# Side-chain requirements of a minibinder against bacterial glutaredoxin

A binder at this site on bacterial glutaredoxin must cover exposed aromatic and aliphatic side chains while accommodating the carboxylates and backbone polar groups beside them. Burying nonpolar surface is generally favorable, but removing water from polar groups carries a cost unless they find new partners.

Target sequence: MTALHFYYREGCHLCDDMLMELDRLQAEWGFELIEIDIDRNPAIREKYQTRIPLLEDHQGRCLSEYFLDQVTLLRYLQGA

Starting sequence of the 80-residue helical binder: NRIEEMVEELKEKLDELYEEAIEIRDEKRLTARELLQAMLKLAVKTIEEEGFSVEEMHDIMYRLKDHMQELVLEFALNNQ

Predicted complex (target, then binder):
Amino acid sequence: MTALHFYYREGCHLCDDMLMELDRLQAEWGFELIEIDIDRNPAIREKYQTRIPLLEDHQGRCLSEYFLDQVTLLRYLQGA
Amino acid sequence: NRIEEMVEELKEKLDELYEEAIEIRDEKRLTARELLQAMLKLAVKTIEEEGFSVEEMHDIMYRLKDHMQELVLEFALNNQ
């Protein structure tokens, strides 16, 4: 089972949209999504606050930033 | 207001970037993903240079989402 990291902030409309798309894909493709609220850790907030919503693989490689890049995600899931 | 003016300015800049990308697409073998990344970079850089807060940047990016996605789709479908 592939685990992906989703960096988000509450009140972020872009984050809400990407999560909704990820939830739909998760049901079909069977990946695990670890949701990380960047405001719970000041170091994470500083590093990611201008880059959210951000989807990374378990190695920290960016799969999507701001808008879901579905093609990249599906290729990652198929080729991983 | 200031956010609405930035959104309209960015739509114009993104349209110009799209038209430039179409002109060089075959010569540079430019992909829709590369166009999306260029558009995101241009938008974030412009927003930061104008001194918007992080919250304002996310609002502006959210208002640009549909326009950026439409341009990327048109780019991917534009053959010959």

All structures and effects on binding described here are computed, and none has been measured experimentally. Each candidate is made from the baseline, the best design up to that point, and is compared with it.

In the starting model, binder helices 2 and 3 share the target's Tyr66 and Phe67. Helix 2 also reaches target Asp69 and Thr72. Helix 3 meets the target helix bearing His13, Leu14 and Asp17, and the loop bearing Gln49, Thr50 and Ile52.

## The Asp69 edge and the aromatic patch of the target

For R33K, the predicted effect is neutral. Binder Arg33, on helix 2, forms a salt bridge with target Asp69 and a hydrogen bond with Thr72, and lysine reproduces both. One long cation appears to substitute for the other, and the baseline is unchanged.

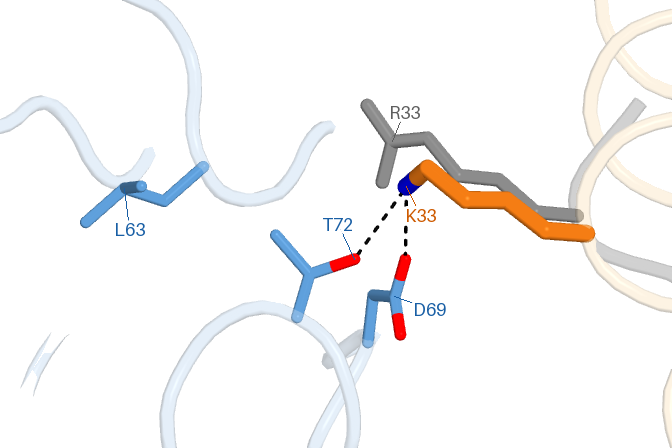
R33K beside target Asp69 and Thr72, with the old side chain in gray, the new one in orange and target residues in blue. Here and below, any dashes link polar atoms that lie close in one sampled model; the text goes by what most predictions agree on, which may be fewer bonds.

M61I, on helix 3, also has a neutral predicted effect. Methionine rests against target Tyr66, whereas the branched isoleucine additionally touches Leu14 and Phe67. Binder His58 meanwhile loses its hydrogen bond to the backbone of target Gln49, which may offset the wider packing. Met61 stays.

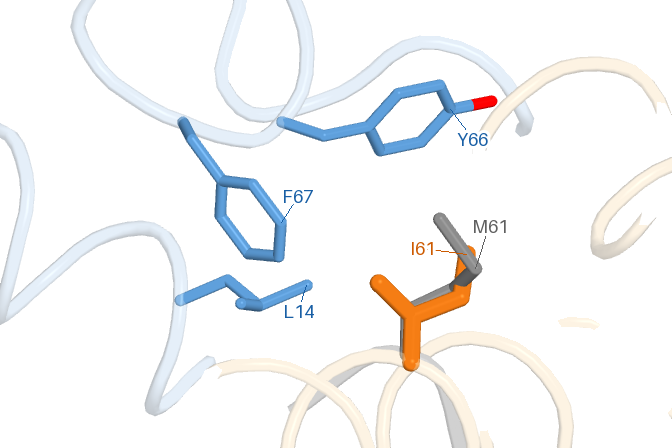
M61I with target Leu14, Tyr66 and Phe67.

The predicted effect of V44E/M57Y is negative. In the baseline, binder Val44 lies against target Tyr66 and binder Met57 against target Thr50, but the candidate cannot be placed reliably. A carboxylate beside an aromatic ring may be costly to bury, and a rigid tyrosine may fit poorly where methionine can bend. Neither explanation is tested alone.

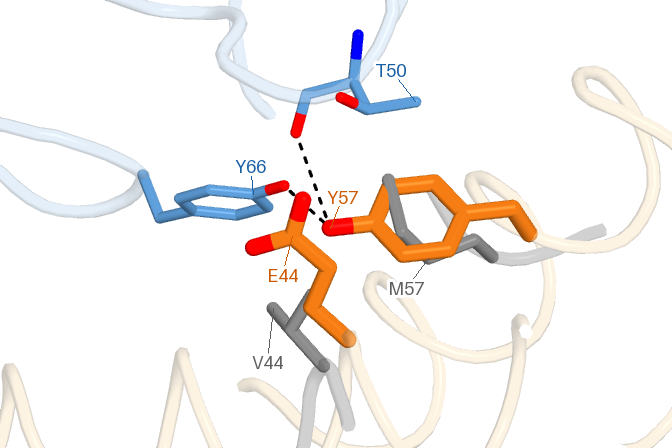
V44E/M57Y with target Thr50 and Tyr66.

L40F/Y62E likewise gives a negative predicted effect. Binder Leu40 originally contacts target Tyr66 and Phe67, while binder Tyr62 covers target His13 and Leu14. The new binding geometry is uncertain, so crowding by Phe40 and loss of the ring at position 62 remain only possible causes.

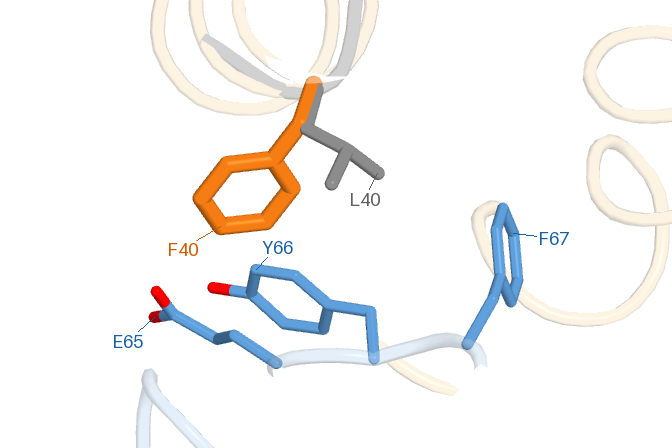
L40F, superimposed on the baseline pose, with target Glu65, Tyr66 and Phe67.

With M61L, the predicted effect is negligible. Leucine keeps the contact with target Tyr66, and binder His58 again loses its bond to the target Gln49 backbone. Position 61 seems to tolerate aliphatic side chains of similar size, and the baseline keeps methionine.

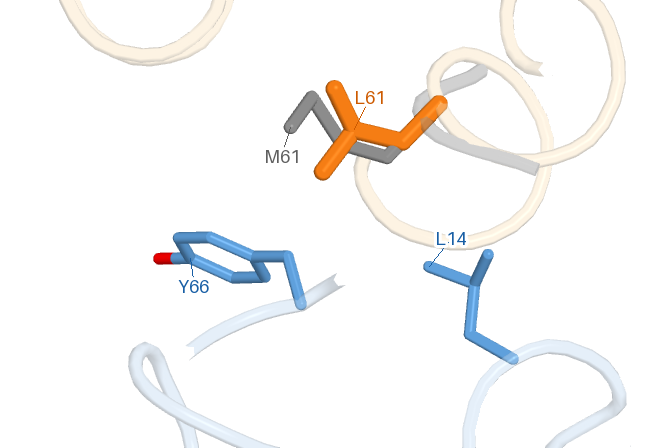
M61L with target Leu14 and Tyr66.

E48L has a negative predicted effect. Binder Glu48, on helix 2, only grazes target Thr50, yet the leucine candidate has no dependable bound arrangement. So slight a contact does not explain the result.

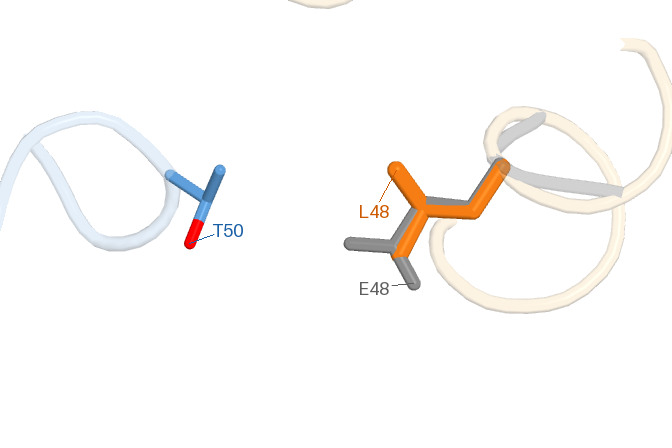
E48L, superimposed on the baseline pose, with target Thr50.

## Binder helix 2 and the surroundings of target Phe67

For R33E/L40I, the predicted effect is positive. Binder position 33 gives up its salt bridge and hydrogen bond, and the glutamate lies against target Asp69 and Val71, bringing like charges close together. Binder Ile40 retains the contacts with target Tyr66 and Phe67. Elsewhere, binder Met61 gains contact with target Phe67, and binder Met57 leaves target Thr50.

A better fit around the aromatic pair may outweigh the repulsion, although the contributions of the two mutations cannot be separated. Both enter the baseline.

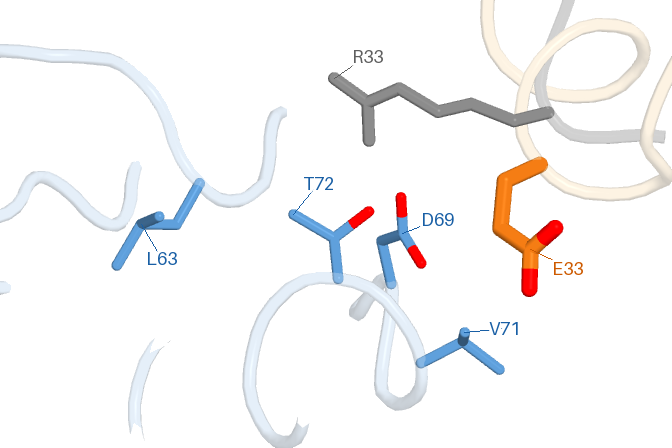
R33E with target Asp69, Val71 and Thr72.

I40L/K65E is negative in its predicted effect. It restores leucine at binder position 40 and reverses the charge of binder Lys65, which pairs with target Asp17 and leans on Phe67. No trustworthy complex emerges. Repulsion from target Asp17 is a plausible cause, but the return to leucine may contribute.

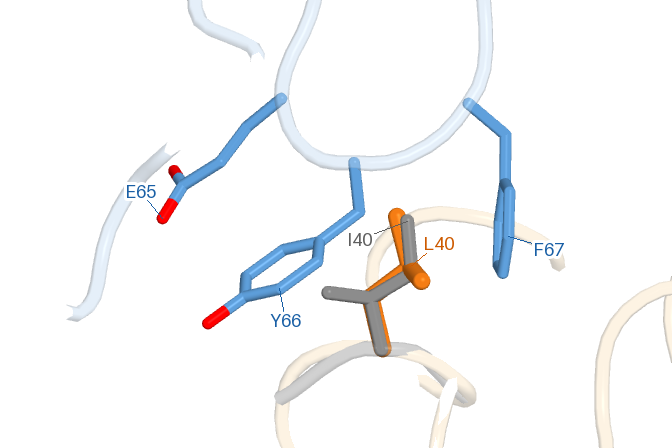
I40L, superimposed on the baseline pose, with target Glu65, Tyr66 and Phe67.

The candidate E33N/V44A also has a negative predicted effect. Asparagine removes the like charge beside target Asp69, while alanine shortens a side chain that touches target Tyr66. The binder's placement becomes uncertain, possibly because lost nonpolar packing outweighs any electrostatic relief.

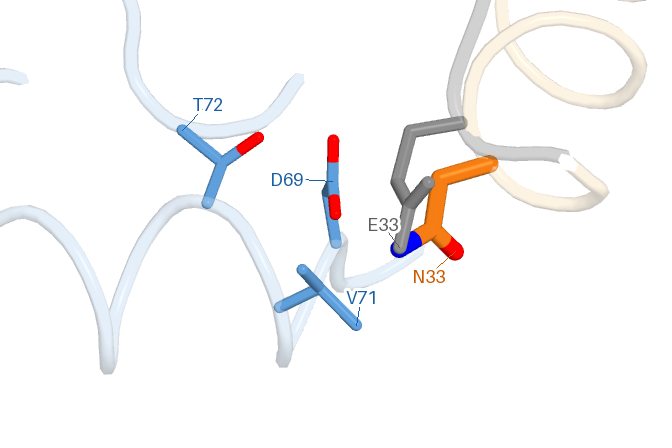
E33N with target Asp69, Val71 and Thr72.

The predicted effect of E33S/M68F is strongly positive. Binder Ser33 replaces the close approach of two carboxylates with hydrogen bonds to target Asp69 and Thr72. On helix 3, Phe68 takes over methionine's contact with target Phe67. A small hydroxyl donor plausibly suits the acidic edge, and an aromatic ring may fit the target ring more closely. The gain belongs to the pair, and both are carried forward.

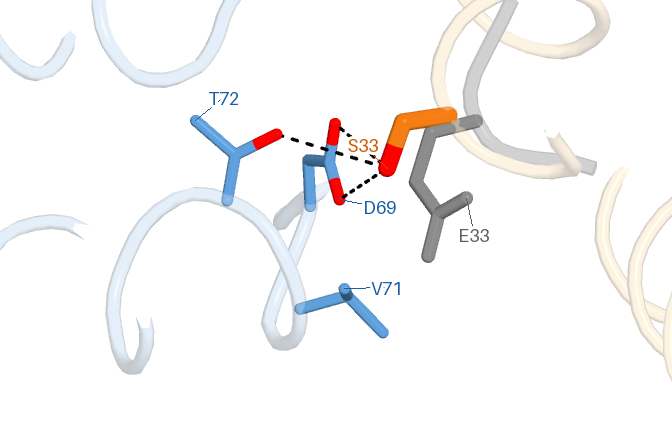
E33S with target Asp69, Val71 and Thr72.

I40V/M61F produces a strongly negative predicted effect. Binder Val40, one carbon smaller than isoleucine, keeps target Tyr66 but loses Phe67. Binder Phe61 touches both rings and adds target Leu14. Binder Ser33, Met57 and His58 also gain contacts, with target Val71, Tyr66 and Leu14, respectively. Broader contact therefore need not mean a better fit: the shorter residue may leave a gap, or the larger one may shift the helices.

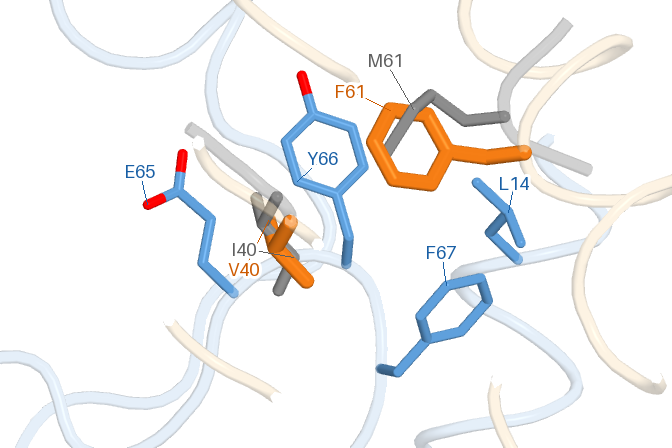
I40V/M61F with target Leu14, Tyr66 and Phe67.

## Binder helix 1 and the Asp69 edge of the target

For I24V, the predicted effect is neutral. Neither side chain at this helix 1 position makes persistent contact with the target, consistent with a conservative change away from the interface. The baseline retains Ile24.

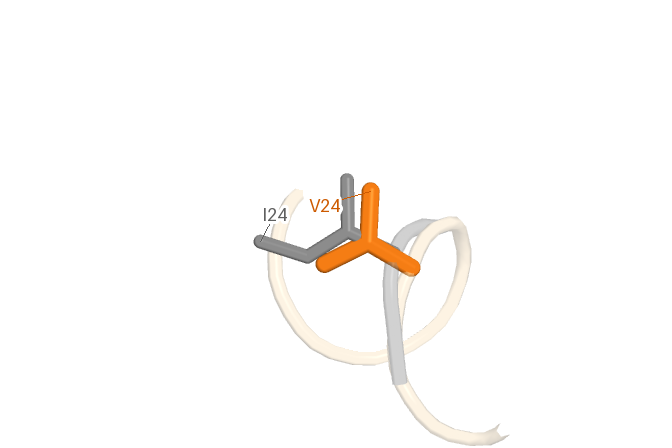
I24V, with no target residue near enough to be drawn.

S33H/L36K has a strongly negative predicted effect. Binder His33 preserves the hydrogen bond to target Asp69 but loses the one to Thr72. Binder Lys36 touches target Asp69, as leucine does, and adds a hydrogen bond to the target Phe67 backbone. The bulk of histidine or the cost of partly burying lysine may exceed the value of that new bond.

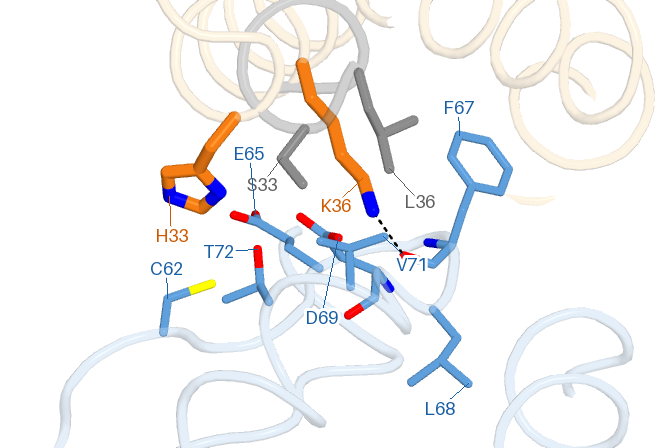
S33H/L36K with target Phe67, Asp69 and Thr72.

With K28Y/S33K, the predicted effect is again strongly negative. Binder position 28, on helix 1, has no lasting target contact before or after, and Lys33 only brushes target Asp69 and Thr72, where serine forms hydrogen bonds. Binder Leu36 loses target Asp69, and binder His58 switches its backbone hydrogen bond from target Ile52 to Gln49. These changes suggest that the binder sits differently, although an indirect effect of Tyr28 cannot be excluded.

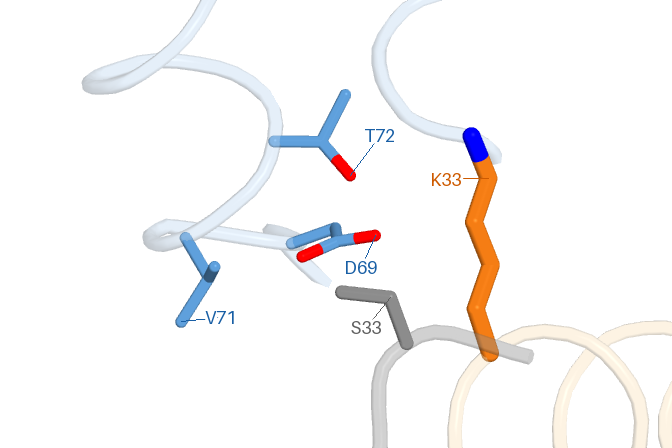
S33K with target Asp69, Val71 and Thr72.

S33R alone gives a negative predicted effect. Arginine lies against target Asp69 and Thr72 and forms a salt bridge with the former, in place of serine's hydrogen bonds. As in the preceding candidate, binder Leu36 leaves target Asp69 and binder His58 moves from target Ile52 to Gln49. This comparison isolates a preference for serine over arginine in this baseline, perhaps because the longer side chain makes its salt bridge at the expense of the fit elsewhere.

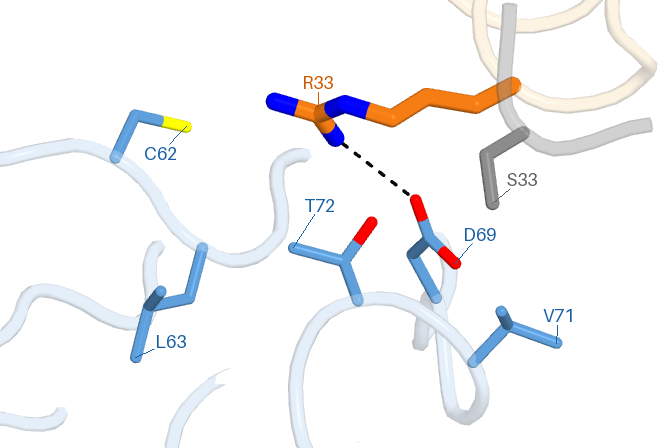
S33R with target Asp69, Val71 and Thr72.

## The face of binder helix 3

The predicted effect of M61H/F68R is strongly negative. In the baseline, binder Met61 contacts target Tyr66 and Phe67, and binder Phe68 also meets the latter. The candidate has no well-defined position on the target. Both mutations put polar groups where nonpolar side chains cover the aromatic patch, which probably makes burial less favorable.

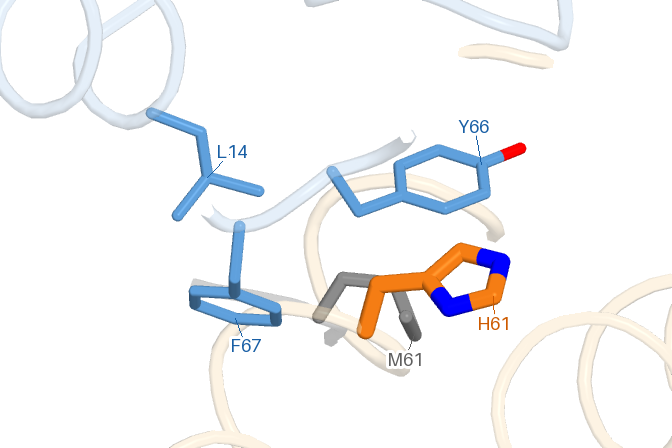
M61H with target Leu14, Tyr66 and Phe67.

I40W/Y62F also yields a strongly negative predicted effect. Binder Ile40 normally sits against target Tyr66 and Phe67, and binder Tyr62 against target His13 and Leu14, but the new contacts cannot be assigned reliably. Tryptophan may be too large for position 40. Loss of the tyrosine hydroxyl could also matter, although the baseline shows no hydrogen bond from it to the target.

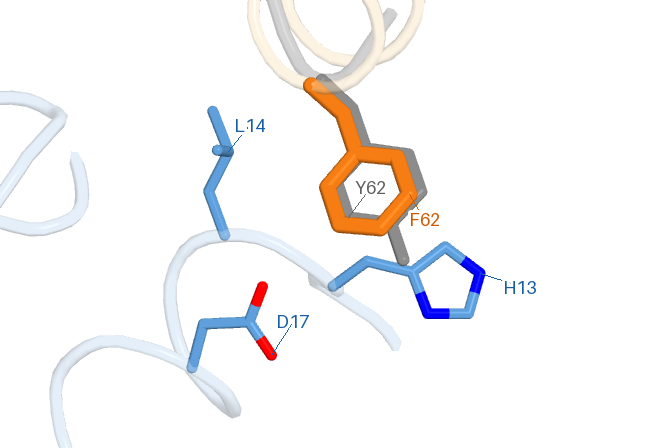
Y62F with target His13, Leu14 and Asp17.

For H58Q, the predicted effect is positive. Binder Gln58 keeps histidine's hydrogen bond to the backbone of target Ile52 while giving up the packing against that residue. A flexible amide may meet the backbone with better geometry than an imidazole ring, though the contacts alone do not establish why. Gln58 joins the baseline.

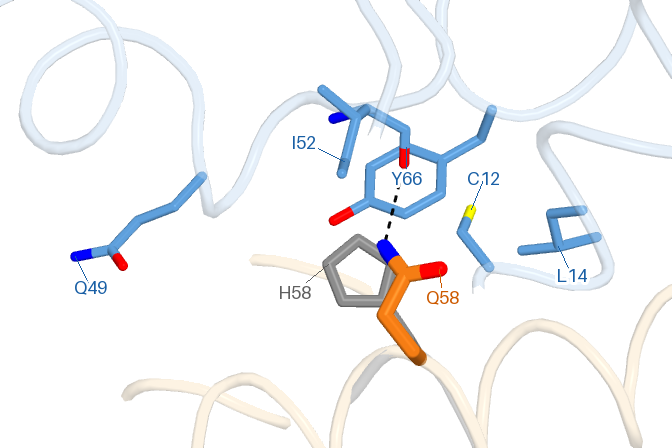
H58Q with target Cys12, Leu14, Gln49, Ile52 and Tyr66.

## The interface as a whole

The best design overall carries R33S/L40I/H58Q/M68F. Relative to the starting design, the predicted effect is strongly positive, and the interface is modelled with confidence.

Final sequence: NRIEEMVEELKEKLDELYEEAIEIRDEKRLTASELLQAMIKLAVKTIEEEGFSVEEMQDIMYRLKDHFQELVLEFALNNQ

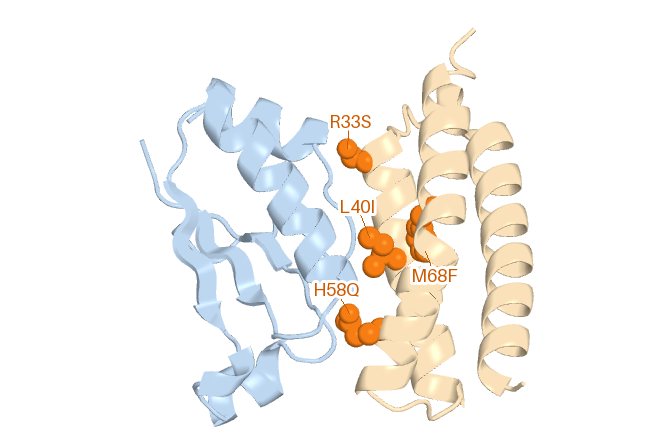
The final complex, with the target in pale blue, the binder in pale orange and the side chains changed by R33S/L40I/H58Q/M68F as orange spheres.

The predictions favor a closely fitted nonpolar surface over the target's aromatic pair. In the final model, binder Ile40 and Phe68 meet target Phe67, binder Val44 meets target Tyr66, and binder Met61 spans both. Medium-sized aliphatic side chains appear to suit positions 40, 44 and 61, with an aromatic ring at 68. Support for Ile40 and Phe68 comes from paired mutations.

Around this patch, the predictions favor neutral hydrogen-bonding residues at two binder positions: a small Ser33 for target Asp69, and Gln58 for the backbone of target Ile52. The favored design also retains binder Lys65 as a cation opposite target Asp17 and binder Tyr62 over target His13 and Leu14. Binder Leu36 and Val54 lie against target Asp69 and Gln49, respectively.

The predictions disfavor candidates that put polar or charged groups on the aromatic patch, place large rings at binder position 40 or 61, shorten 40 or 44, or introduce glutamate at 62 or 65. Each of these cautions rests on double mutations. Single mutations argue against replacing binder Glu48 with leucine or Ser33 with arginine. At this site, an added contact or salt bridge is not enough by itself to improve predicted binding, and the size and fit of the side chain appear to matter as well.